The target is a Halobacterial output domain-containing protein from Natrialbaceae.

Target sequence: MAQTESVSVQVVRKVADCEGVDPAALQPPLQTVIDTDALDSLFRLGDETTHADGVVEFTYKGYPVTVDSTGRVDVAQPRASNDCTSGETTE

Starting binder: SEEELERLAREILEEIREKAKSVRTPTDQIRLFAEFIEYIERIYERAGKLSRRIRRILQEGFELINGLNERLKDQNFRITFSLRAQ

A model of the two together, with the target as the first chain:
Amino acid sequence: MAQTESVSVQVVRKVADCEGVDPAALQPPLQTVIDTDALDSLFRLGDETTHADGVVEFTYKGYPVTVDSTGRVDVAQPRASNDCTSGETTE
Amino acid sequence: SEEELERLAREILEEIREKAKSVRTPTDQIRLFAEFIEYIERIYERAGKLSRRIRRILQEGFELINGLNERLKDQNFRITFSLRAQ
């Protein structure tokens, strides 16, 4: 399964990379900020050949997060730099 | 028929308009988008390709839900969707 990671898990992993911690140790949990089930459900619908395009933008732990309808997740640093320069977030 | 699809699209638009009145949170908005997209996919399954008139009605639905970004005024959350070009 080459693409098994949900959008919400990708967000947590990428923010954890920016903070230099294990994803399991990241606080507060993403689900206290946004309904991760609803987010994952919406972008699972947009994963296939749907007839809608969309973008979600929000802030988690001060990091601007962008998710698009292809399931790509981008996490940037707040104003101090544009991204975390992690290889996993440079797409 | 084309007339029946147009009627269905307008009924869906009115349902979305009514449900948008009770959207209180980003989660509500996300769920309304998901519901609307499911309706759109069902229409495409029946029709294959949609006329410009029907597409305009569906795009109005997205514009209505996108507009909730301003009403919710959540500086930490913004979501937009649109009908994909054919």

Every structure and outcome here is computed by a prediction model, and no binding was measured.

Trial 1, R31K/F81L, is predicted to weaken binding. On the binder's second helix, R31 forms a salt bridge with the target's D35, whereas lysine only rests against A38. On the binder's strand, F81 reaches the target's L42, F43, D53 and G54, and the smaller leucine keeps only G54. Losing the ring's hydrophobic contacts is a plausible cost, though the two mutations are not separated here.

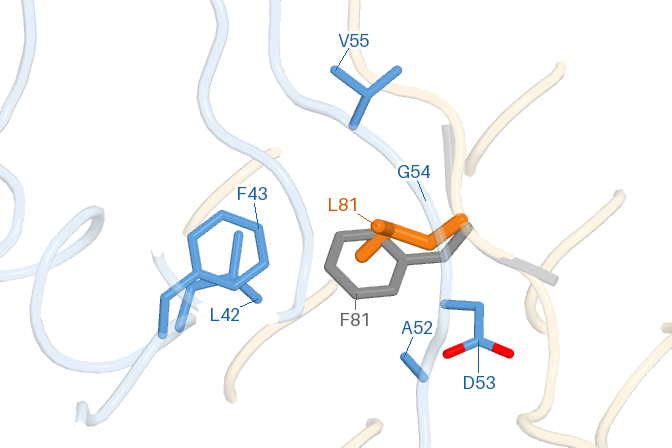
F81L near the target's L42, F43, D53 and G54, with the old side chain in gray, the new one in orange and target residues in blue. In every panel, a dashed line is a polar contact in that particular model; the text follows the consensus of the predictions, so the two can differ.

Trial 2 tries L83T/R84Q on the starting design, and predicted affinity is lower. Binder position 83 only grazes the target with either side chain. In the loop just past the strand, R84 makes a salt bridge with the target's D53 and hydrogen bonds to the backbone of T50 and A52. Glutamine still hydrogen bonds to D53 but gives up the charge pairing and those two backbone bonds, which probably explains the decline.

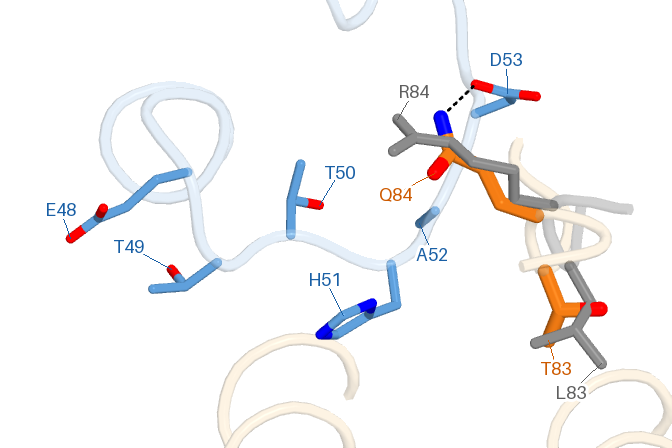
L83T and R84Q beside the target's T50, H51, A52 and D53.

In trial 3, F62S/I79D is strongly disfavored by the calculation. Serine, on the binder's third helix, still touches the target's A52 as F62 did. On the strand, I79 lies against the target's V56, while aspartate finds no lasting partner, and the binder settles in a different position. A charge is a poor match for valine, but removing the large F62 ring could also contribute.

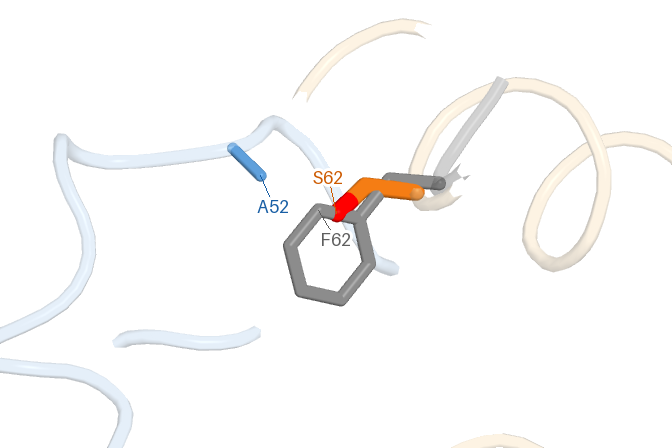
F62S and the target's A52, with the old binder overlaid on the new pose.

Trial 4 makes R31H alone, and predicted affinity is essentially unchanged. Histidine gives up the salt bridge to the target's D35 and just brushes A38. The bridge therefore looks dispensable, which points toward F81L as the more likely problem in trial 1.

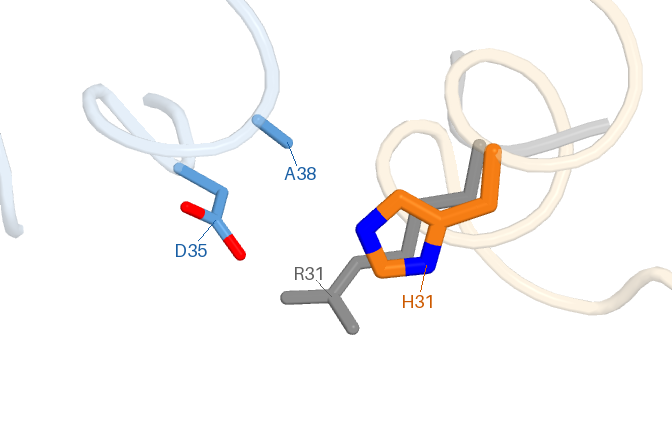
R31H with the target's D35 and A38.

With E38H in trial 5, the calculation again shows no real difference. E38, on the binder's second helix, leans against the target's L45, and histidine makes no consistent contact. A glutamate beside a leucine may have little to offer in the first place.

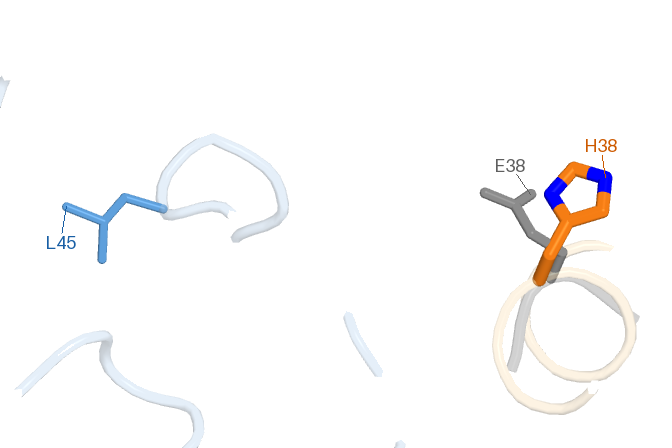
E38H near the target's L45.

Trial 6, I37Y, leaves predicted binding about where it was. Like isoleucine, the tyrosine on the second helix sits against the target's A52, and it adds a hydrogen bond to the backbone of H51. Meanwhile the binder's E41 loses its own bond to that backbone, so the gain and loss may cancel.

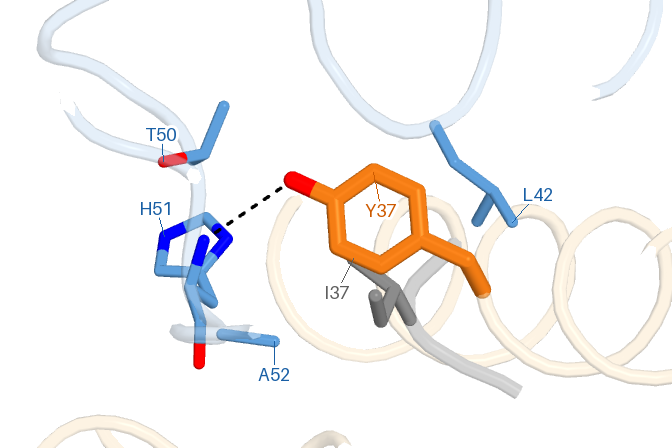
I37Y among the target's L42, T50, H51 and A52.

A34S/N76Y, in trial 7, is neither favored nor disfavored by the calculation. The binder's A34 lightly touches the target's L42 and L45, and serine retains only the brush with L42. In the loop before the binder's strand, tyrosine keeps both the contact and the backbone hydrogen bond that N76 makes with the target's T59. A bond between backbones can survive a very different side chain.

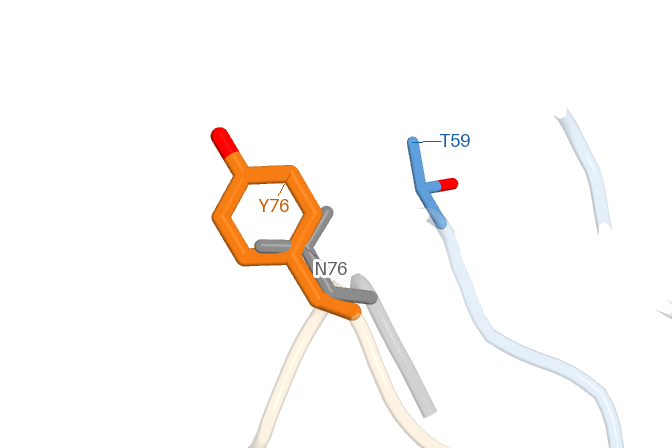
N76Y next to the target's T59.

Trial 8 combines Y44I/F81V and is predicted to weaken binding sharply. Isoleucine at binder position 44 still meets the target's H51, as tyrosine did. Valine at 81, like leucine earlier, reaches only G54 and leaves L42, F43 and D53 behind. The binder's E41 also loses its hydrogen bonds to H51. Two setbacks with smaller residues at 81 suggest that the ring matters, although Y44I may share the blame.

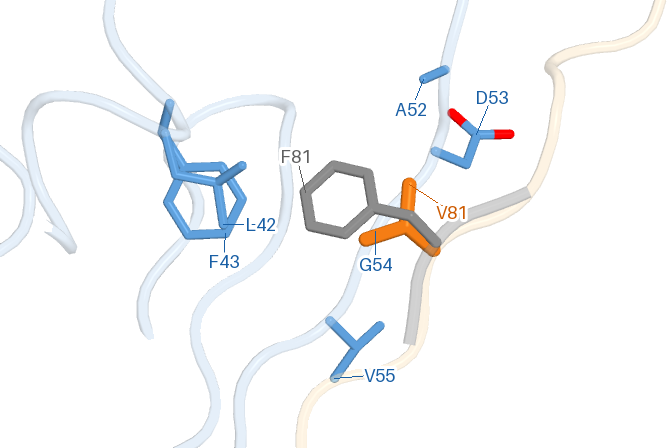
F81V facing the target's L42, F43, D53 and G54.

For trial 9, E41S/F77L, predicted affinity holds roughly level. Serine on the second helix is too short to keep E41's hydrogen bonds to the target's H51, so those bonds appear to be optional. At the start of the binder's strand, leucine loses F77's contact with the target's V56 but keeps I34 and F58. A sizeable hydrophobic side chain seems to be enough there.

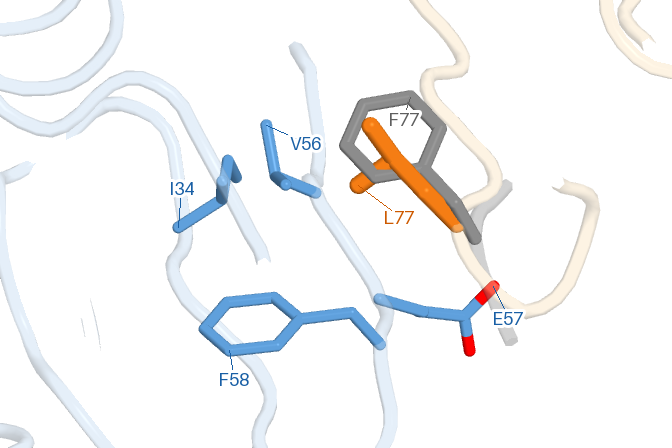
F77L with the target's I34, V56, E57 and F58.

Trial 10 introduces I30K/S82N, and predicted affinity is much lower. I30, on the binder's second helix, nestles among the target's I34, A38 and L42, while lysine touches only V33. Asparagine at 82 no longer makes serine's backbone hydrogen bond with the target's D53. The binder moves, and its T27 and R31 both lose hold of D35. A charge aimed at a hydrophobic patch is a likely cause, but the disrupted strand pairing could matter too.

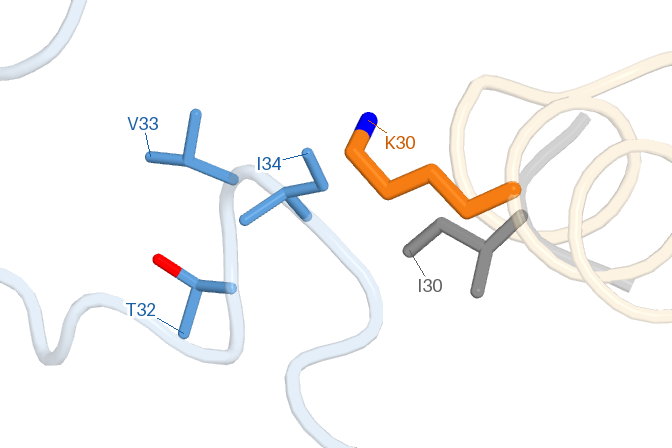
I30K near the target's T32, V33 and I34, with the old binder overlaid on the new pose.

In trial 11, E38W/S82R has little effect on predicted binding. Tryptophan at binder position 38, like histidine before it, drops the contact with the target's L45 and finds no replacement. Arginine at 82 preserves the backbone bond to the target's D53, so that position does not seem to need a small side chain.

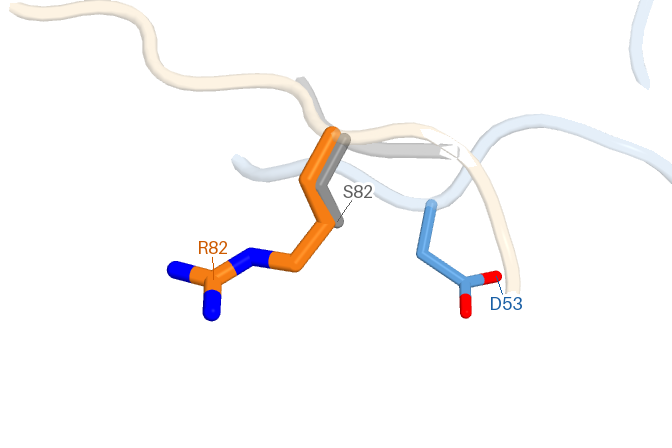
S82R beside the target's D53.

Trial 12, T27N, is predicted to strengthen binding. Near the start of the binder's second helix, threonine simply rests against the target's D35. Asparagine keeps that contact and adds a hydrogen bond to the D35 backbone. Its amide presumably reaches a partner that the shorter threonine misses. T27N is carried forward, and this becomes the best design so far.

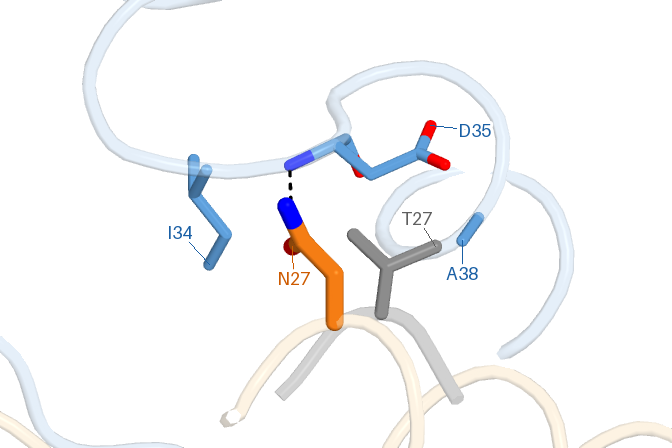
T27N with the target's I34, D35 and A38.

Trial 13 adds I30L/T80R to that design and is favored by the calculation. Leucine keeps I30's contacts with the target's I34, A38 and L42 and also reaches L39. Arginine at 80 makes the same backbone bond to the target's V55 as threonine. Nearby, the binder's F81 picks up V56, while F77 trades V56 for V33 and F58. A better fit in the hydrophobic patch is the likeliest explanation, though neither mutation is tested alone. Both join T27N in the best design so far.

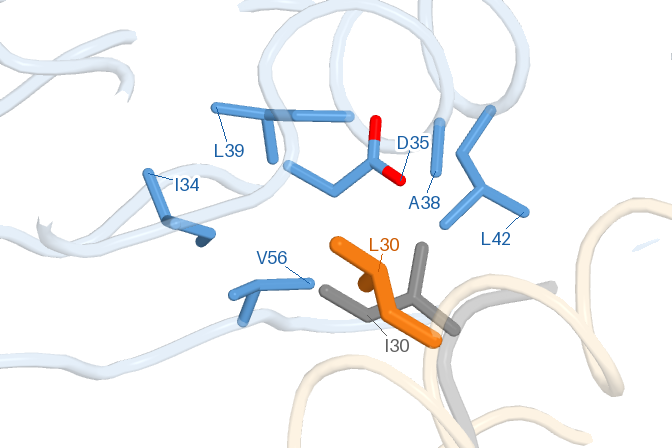
I30L surrounded by the target's I34, D35, A38, L39, L42 and V56.

S22G, in trial 14, makes no appreciable difference to predicted affinity. The position lies on the binder's first helix, and neither serine nor glycine has a stable contact with the target. The mutation is not kept.

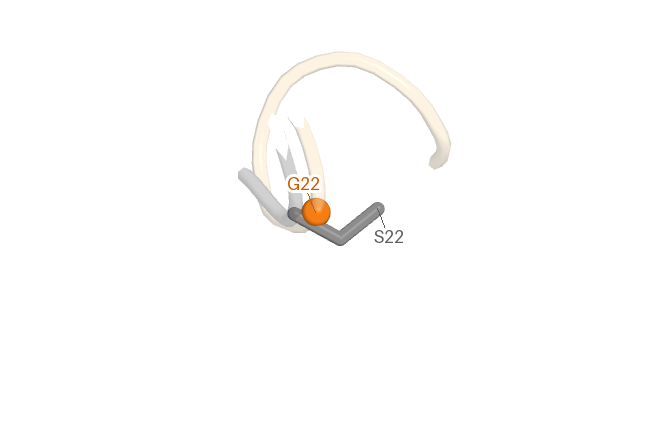
S22G, with no target residue close enough to be drawn.

Trial 15, F77T/L83F, is predicted to weaken binding relative to the best design so far. The binder's F77 spans the target's V33, I34 and F58, but the small, polar threonine holds only F58. Phenylalanine at 83 merely skims the target's H51 and A52, and the binder's E41 loses some of its hold on H51. Since leucine was tolerated at 77, the probable cost is lost hydrophobic bulk rather than the ring itself, though L83F is not ruled out.

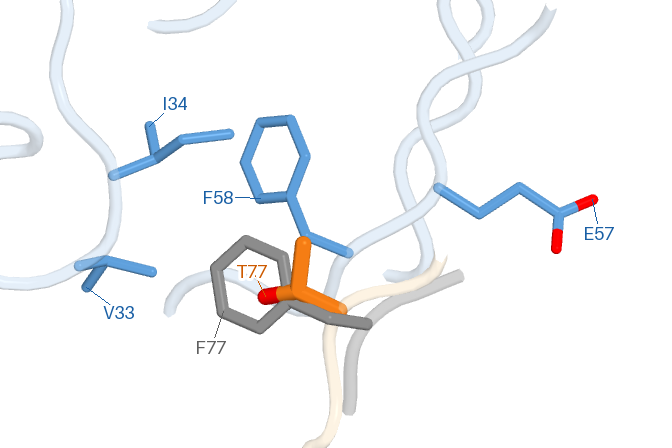
F77T opposite the target's V33, I34, E57 and F58.

Trial 16 makes I40V, and predicted affinity stays about the same. Both side chains, on the binder's second helix, only graze the target's H51, so trimming one carbon changes little at the interface.

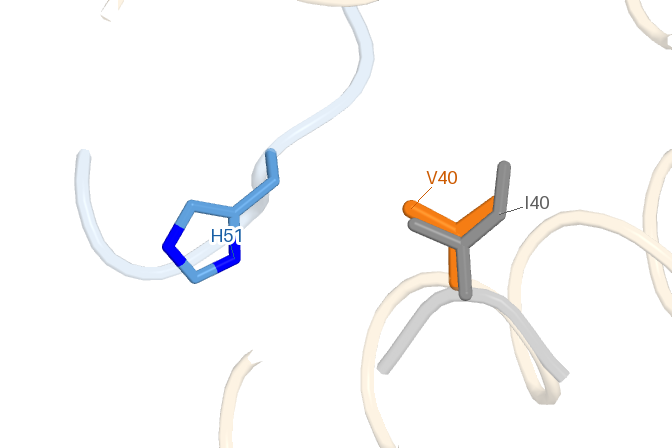
I40V near the target's H51.

The best design overall is the one from trial 13, carrying T27N/I30L/T80R. It has higher predicted affinity than the starting binder, and its interface is modelled with confidence.

Final binder: SEEELERLAREILEEIREKAKSVRTPNDQLRLFAEFIEYIERIYERAGKLSRRIRRILQEGFELINGLNERLKDQNFRIRFSLRAQ

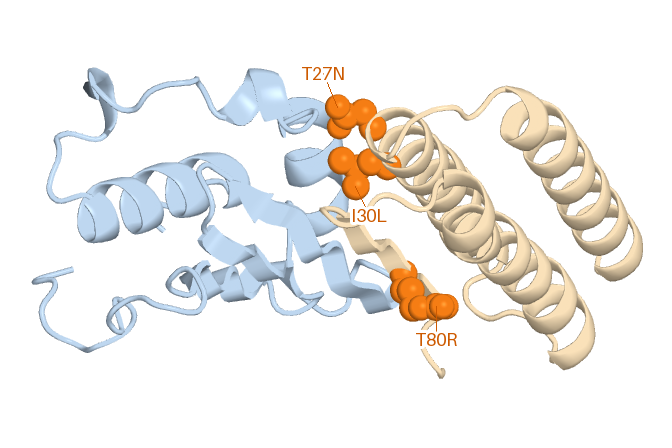
The final complex, with the target in pale blue, the binder in pale orange and the side chains that differ from the start as orange spheres.

Against this target, the predictions favor a binder that pairs a strand with the target's backbone and covers the hydrophobic surface next to it. Binder positions 76, 78, 80 and 82 bond to the backbone of the target's T59, E57, V55 and D53, and 76, 80 and 82 can all accept large side chains. The positions in between call for hydrophobic residues: phenylalanine or leucine at 77 against the target's I34 and F58, isoleucine at 79 against V56, and phenylalanine at 81 reaching L42 and F43. From the binder's second helix, leucine at 30 suits the patch formed by the target's I34, A38, L39 and L42.

Two polar residues are favored at the ends of the binder's interface: asparagine at 27, bonding to the backbone of the target's D35, and arginine at 84, pairing with D53 and the nearby backbone. Binder positions 31, 38 and 41 look more forgiving. The changes to avoid, each seen only alongside a second mutation, are a charge at 30 or 79, a smaller side chain at 81, a small polar one at 77, and the loss of arginine at 84.